Engineer: The target is a DUF3168 domain-containing protein from Kiloniella, or possibly one domain of it: MADASWKVQEAIYAKLSADLSVNVYDNVPPEAQAPYVTIGDDTATDDSTKTDDGQQITLTIHAWSDYAGRKEVKELGAQIYASLHKQPLTVTGFDVREIRWVFGDTIREPDGHTYHGVQRFRIFVQG

The starting design is a 74-residue minibinder: QPRPSGYRFPSPRYRREFYAYILDYLRRRGDGNTLLYRWYRRRYDNPDRPDYLPAGLRRTYRAFERWRRRRRRQ

In silico complex, binder last:
């Protein structure tokens, strides 16, 4: 069974890029300005696991906001959720059974200005 | 694949101090068992990667440097 995690990440990048109102990055350029969304972190891939029934891939989607308050990061979170949770996802070479939101979190960073949101998704694929 | 150009930490020790600063902040807020805490913890535990400051943390980094300077003056 071929490893689906890279292909799933590529598909989620494409879908979020199409659906969101902000830039989406898998490799954040040095000059990036909030608000923006990133997939995984800018230096590593997220966790994934394989099962007998297919592959379960876990991805973390990050939102970055410098709006004064939590409104913008919460709105980005809602857009990410609406784009992905139980929505169709086309992954070349695999059948996507489901993409499901697991949980999310938001913090205000120690700088007192940046809001950082995170949402975790689980993707089940068969191929 | 080479990493993008950007701010490189002066040393692995300096980088670890930065992430320790964030982790301590999160612990004091009661966020010590969150997804974000674990994300920062992985960066703290891996002193040889990444060696560049993530763009989203530039303002936090400036706050860290101010905090660090105040400690050194005491």
């Amino acid at each position: 069974m071929a490893d689906a995690s890279w292909k799933v990440q590529e598909a989620i990048y494409a879908k979020l890029s199409a659906d969101l109102s902000v830039n989406v990055y898998d490799n954040v350029p040095p000059e990036a300005q909030a608000p923006y969304v990133t997939i995984g972190d800018d230096t590593a891939t997220d966790d994934s696991t394989k099962t007998d029934d297919g592959q379960q891939i876990t991805l973390t989607i990050h939102a970055w906001s410098d709006y004064a308050g939590r409104k913008e990061v919460k709105e980005l979170g809602a857009q990410i959720y609406a784009s992905l949770h139980k929505q169709p996802l086309t992954v070349t070479g695999f059948d996507v059974r489901e993409i499901r939101w697991v949980f999310g979190d938001t913090i205000r960073e120690p700088d007192g200005h940046t809001y950082h949101g995170v949402q975790r998704f689980r993707i089940f694929v068969q191929g | 694949q080479p990493r993008p150009s950007g701010y490189r930490f002066p040393s692995p020790r300096y980088r670890r101090e930065f992430y320790a600063y964030i982790l301590d902040y999160l612990r004091r807020r009661g966020d010590g068992n969150t997804l974000l805490y674990r994300w920062y913890r992985r960066r703290y535990d891996n002193p040889d990667r990444p060696d560049y400051l993530p763009a989203g943390l530039r303002r936090t980094y400036r706050a860290f440097e101010r905090w660090r300077r105040r400690r050194r003056r005491q």

What is the site like?

Analyst: It spans several target strands and adjoining loops. The strands offer aromatic and aliphatic side chains, including Tyr36, Trp64, Phe103 and Ile107, while the loops are rich in acidic residues and prolines. Every structure and binding effect here is a computational prediction, not a measurement. The starting design, our first working design, has no reliable placement on the target.

Engineer: The first variant combines L26P in binder helix 1, L35Y in helix 2 and L57I in a loop. How does it fare?

Analyst: Predicted affinity is lower. Neither version docks convincingly, so contacts offer no explanation. Proline can disrupt a helix, but its effect cannot be separated from the other edits.

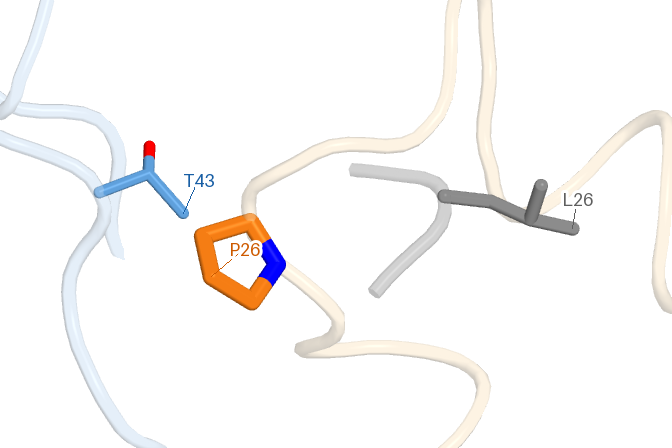
L26P near target Thr43, with the old binder laid onto the new pose, the old side chain gray, the new one orange and target residues blue. The close-ups each come from a single predicted structure, whose polar contacts are dashed; the text follows the consensus of the predictions, so the two can differ.

Engineer: What about Y25R and L26A in helix 1, together with L57F?

Analyst: The set is predicted to be harmful. It trades an aromatic ring for a charge, trims one leucine and enlarges another, but the placement remains too uncertain to say which matters.

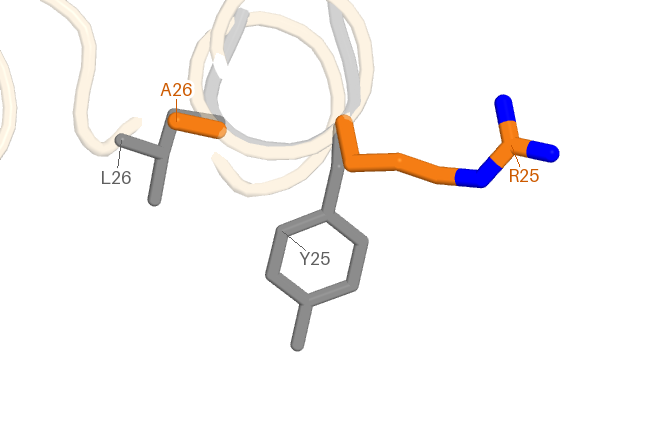
Y25R and L26A, with the old binder laid onto the new pose and no target residue close enough to draw.

Engineer: And T34S, in the loop before helix 2?

Analyst: Predicted affinity is about the same. Serine keeps the hydroxyl, drops a methyl group and just brushes target Asp105. The edit is not kept.

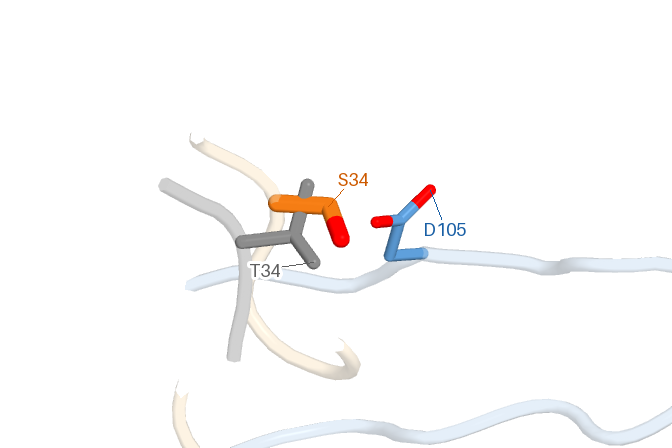
T34S with target Asp105.

Engineer: What does T60H do in helix 3?

Analyst: It is predicted to be harmful. A bulkier imidazole ring replaces threonine, but with no trustworthy pose for either, the cause is unclear.

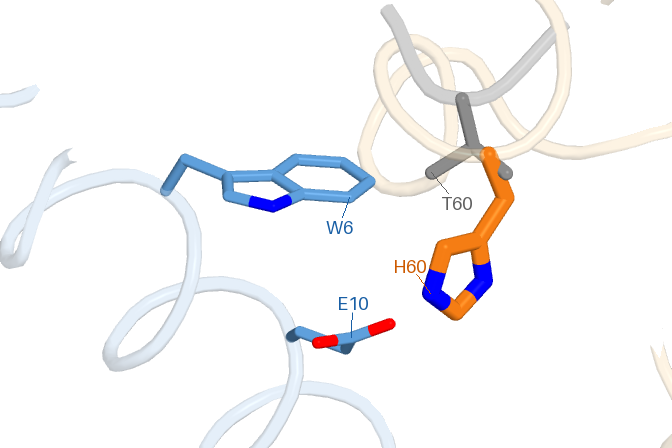
T60H with target Trp6 and Glu10, the old binder laid onto the new pose.

Engineer: How does L26Q do?

Analyst: This one is predicted to be harmless. Swapping a hydrophobic side chain for a polar amide leaves the binder unplaced, and Leu26 stays.

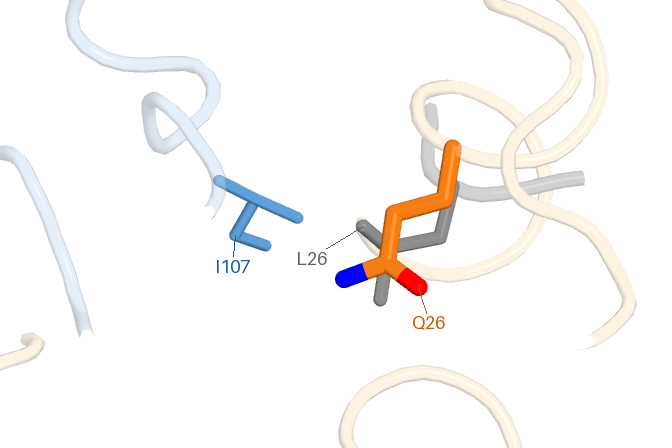
L26Q with target Ile107.

Engineer: And Y25I, next door?

Analyst: Predicted affinity hardly moves. Isoleucine rests against target Pro110, but that contact brings no overall gain, so the starting sequence remains the working design.

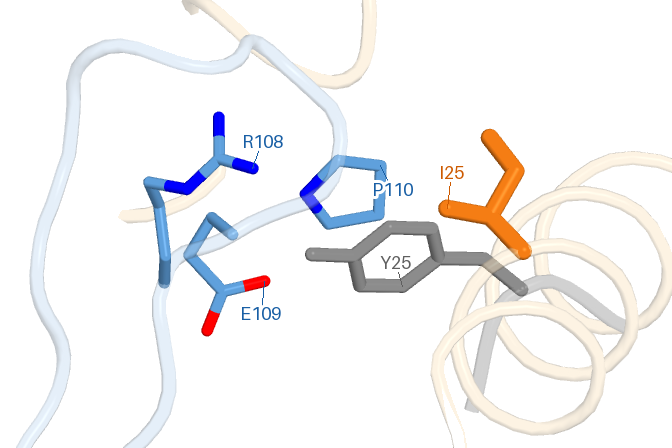
Y25I with target Arg108, Glu109 and Pro110.

Engineer: What happens with G56P, in the loop before helix 3?

Analyst: It is predicted to be helpful. The binder now has a defined pose, with Pro56 against target Val28, Tyr36 and Trp64. Proline's ring suits aromatic surfaces and restricts a backbone that glycine leaves flexible; both effects may contribute. This becomes the working design.

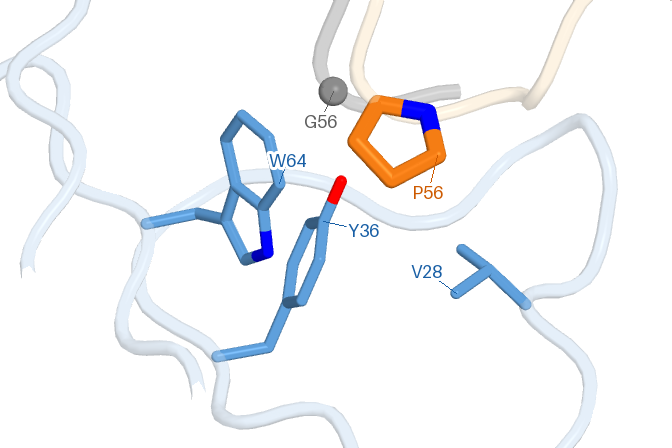
G56P with target Val28, Tyr36 and Trp64.

Engineer: On that background, what about R59Q in helix 3?

Analyst: Predicted affinity is essentially unchanged. Binder Arg59 forms a salt bridge with target Asp66 and lies against Asp111. Glutamine keeps only the Asp111 contact, suggesting that the bridge adds little. Arg59 stays.

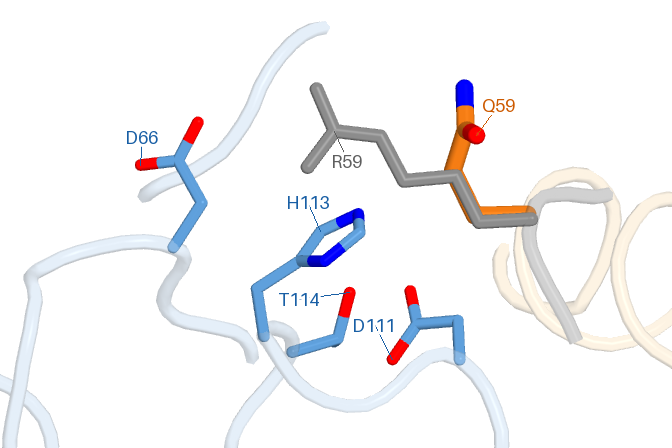
R59Q with target Asp66, Asp111, His113 and Thr114.

Engineer: Suppose R29Y, R42E and R59E come together, one in each helix?

Analyst: Predicted affinity is much lower, and the pose is no longer dependable. Binder Arg29 sits near target Arg70 and Arg108, so replacing it might relieve repulsion. But binder Arg42 and Arg59 form salt bridges with target Asp46 and Asp66, and glutamates there would face like charges. That is a plausible cause, though no edit is isolated.

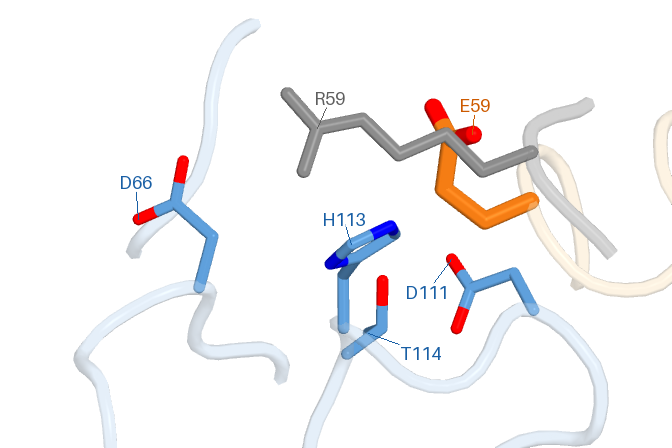
R59E with target Asp66, Asp111, His113 and Thr114.

Engineer: And R59A alone?

Analyst: It is predicted to be harmless. Alanine gives up the bridge to target Asp66 and still touches Asp111. As with glutamine, the positive charge appears dispensable, although removing a charge differs from reversing it. The working design is unchanged.

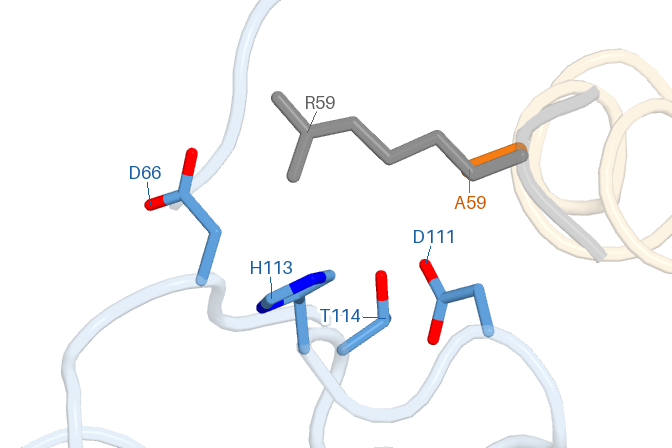
R59A with target Asp66, Asp111, His113 and Thr114.

Engineer: What about R49W, in the loop after helix 2?

Analyst: There is no real change in predicted affinity. Binder Arg49 has no consistent partner, while tryptophan reaches target Asp42. A charged carboxylate probably offers that large ring little, and the edit is dropped.

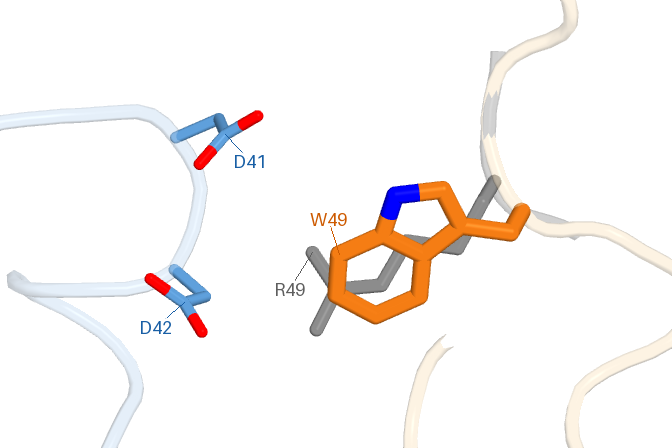
R49W with target Asp41 and Asp42.

Engineer: Back in helix 1, how does Y25W fare?

Analyst: Predicted affinity is lower. Binder Tyr25 hydrogen-bonds to the backbone of target Arg108 and Glu109 and packs against both, plus Pro110. Tryptophan loses the bond to Glu109 and the packing on Arg108, so it seems to fit this loop less well. A new backbone hydrogen bond from binder Leu35 to target Asp105 does not compensate.

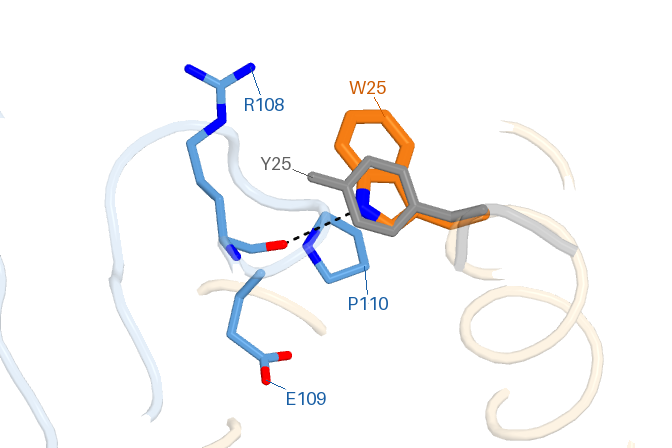
Y25W with target Arg108, Glu109 and Pro110.

Engineer: And Y25M?

Analyst: That is predicted to be very harmful, and the binder loses its settled position. Methionine has neither tyrosine's flat ring nor its hydroxyl, so it probably cannot reproduce that combination of packing and hydrogen bonding.

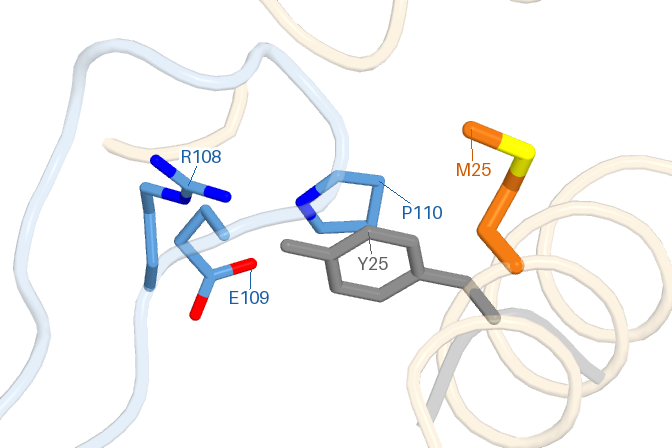
Y25M with target Arg108, Glu109 and Pro110.

Engineer: What about Y21G, one helical turn earlier?

Analyst: Predicted affinity falls sharply. Binder Tyr21 lies against target Pro110, and with glycine no reliable pose remains. Glycine removes that contact and also tends to destabilize helices, so either effect could be responsible.

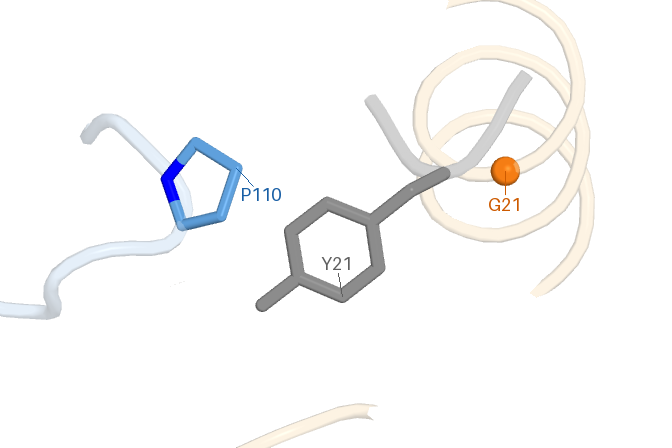
Y21G with target Pro110, the variant laid onto the earlier design's pose.

Engineer: How does Y25L compare with the working design?

Analyst: Its predicted affinity is far lower, again without a convincing pose. Like methionine, leucine cannot hydrogen-bond to the target loop through its side chain, so hydrophobic bulk alone seems insufficient. The earlier tolerance of isoleucine comes from a poorly placed design, which perhaps has little to lose. Tyr25 stays.

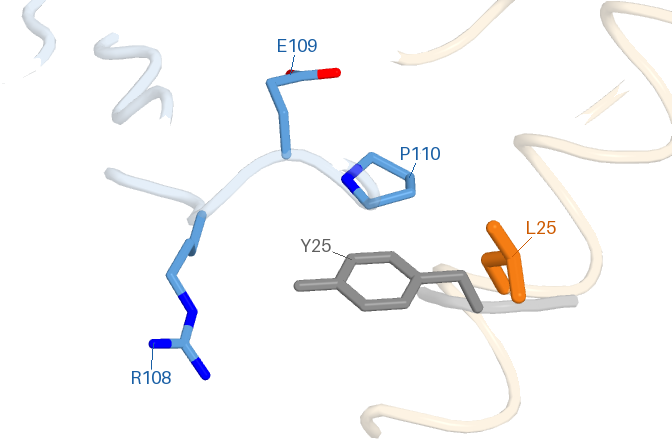
Y25L with target Arg108, Glu109 and Pro110.

Engineer: What does P2N do, near the binder's N-terminus?

Analyst: It is predicted to be harmless. Pro2 only grazes target Asn27, and asparagine finds no lasting partner. The backbone hydrogen bond between binder Leu35 and target Asp105 appears here too, without a net gain. The edit is not kept.

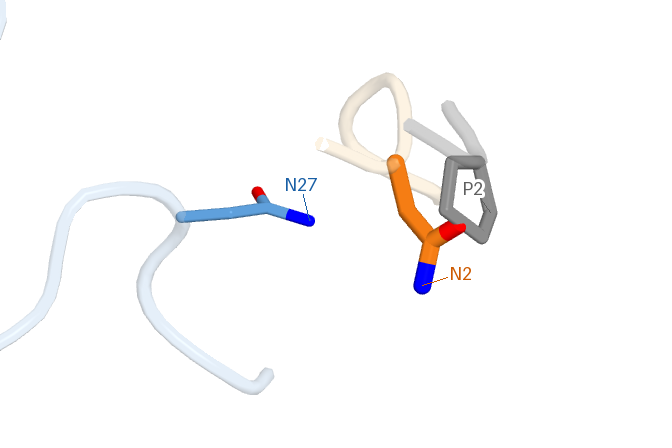
P2N with target Asn27.

Engineer: And D31E, in the loop after helix 1?

Analyst: Predicted affinity is higher. Glutamate keeps the charge and adds a methylene group of reach, yet both residues merely skim target Ile107, so the contacts do not explain the gain. Glu31 joins Pro56 in the working design.

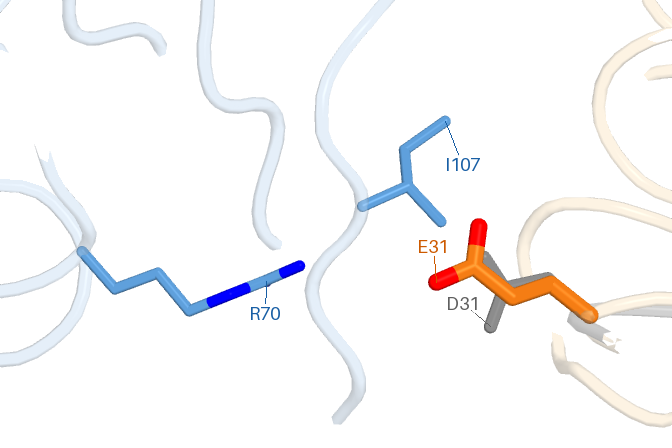
D31E with target Arg70 and Ile107.

Engineer: What about T34S, L36A and T60V together?

Analyst: The combination is predicted to be helpful. Binder Thr34 packs against target Asp105, whereas serine lightly touches Asp105 and Ile107. In helix 2, binder Leu36 contacts target Thr106, Ile107, His116 and Val118; alanine retains only Ile107. Binder Val60 gives up threonine's hydrogen bond to target Glu109, but packs against it as well as Pro110.

Elsewhere, binder Glu31, Leu35 and Trp39 gain packing on target Ile107, Gln119 and Trp64, respectively. Smaller side chains may let helix 2 settle more snugly, but no single edit can take the credit, and T34S alone is neutral only on the starting background. All three enter the working design.

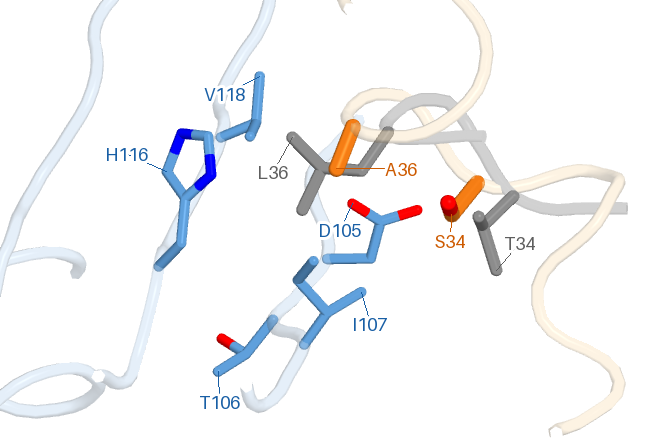
L36A and T34S with target Asp105, Thr106, Ile107, His116 and Val118.

Engineer: And D51G, in the loop after helix 2?

Analyst: Predicted affinity stays about level. Neither residue makes sustained contact with the target, which fits a position outside the interface. Asp51 stays.

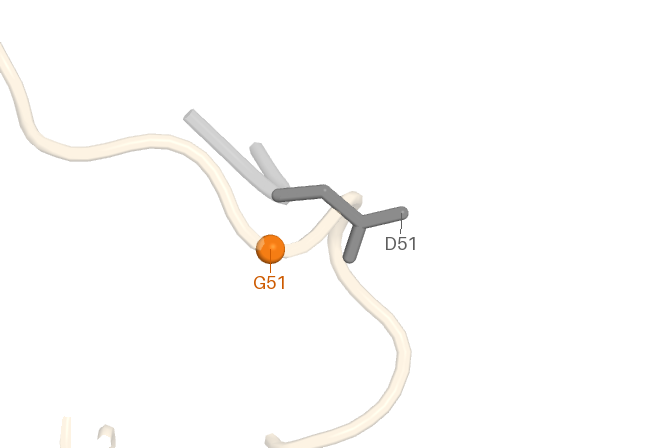
D51G, with no target residue close enough to draw.

Engineer: Which design is best overall?

Analyst: The one carrying D31E, T34S, L36A, G56P and T60V. Its predicted affinity is much higher than the start's, and its interface is modelled with confidence: QPRPSGYRFPSPRYRREFYAYILDYLRRRGEGNSLAYRWYRRRYDNPDRPDYLPAPLRRVYRAFERWRRRRRRQ

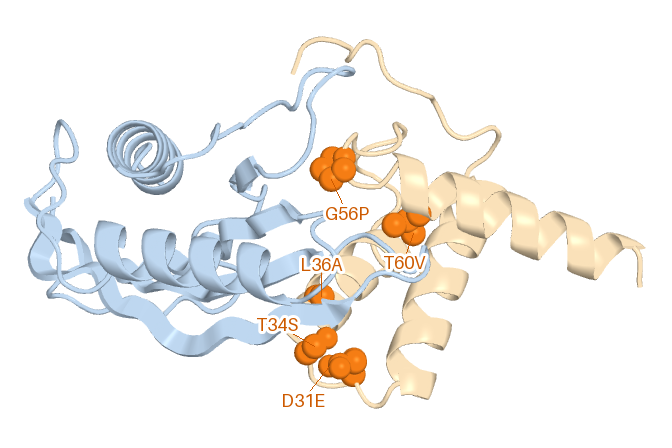
The final complex, with the target pale blue, the binder pale orange and side chains that differ from the start as orange spheres.

Engineer: So what does this target want from a binder?

Analyst: The predictions favor rings at two patches: proline at binder position 56 against target Val28, Tyr36 and Trp64, and tyrosines at 21 and 25 against target Pro110, with Tyr25 also hydrogen-bonding to the Arg108 backbone.

Across the strands, the model places hydrophobic side chains: binder Leu35 on target Phe103 and Val118, Trp39 on His62, Trp64 and His116, and Leu26 on Ile107. Their individual contributions are not established. Glutamate is favored over aspartate at binder position 31, and Ser34, Ala36 and Val60 are favored as a set.

Binder Arg38, Arg42 and Arg59 pair with target aspartates, although position 59 also accepts neutral residues. The predictions argue against replacing Tyr25 with tryptophan, methionine or leucine, against glycine at 21 and, more tentatively, against placing acidic side chains opposite target Asp46 and Asp66.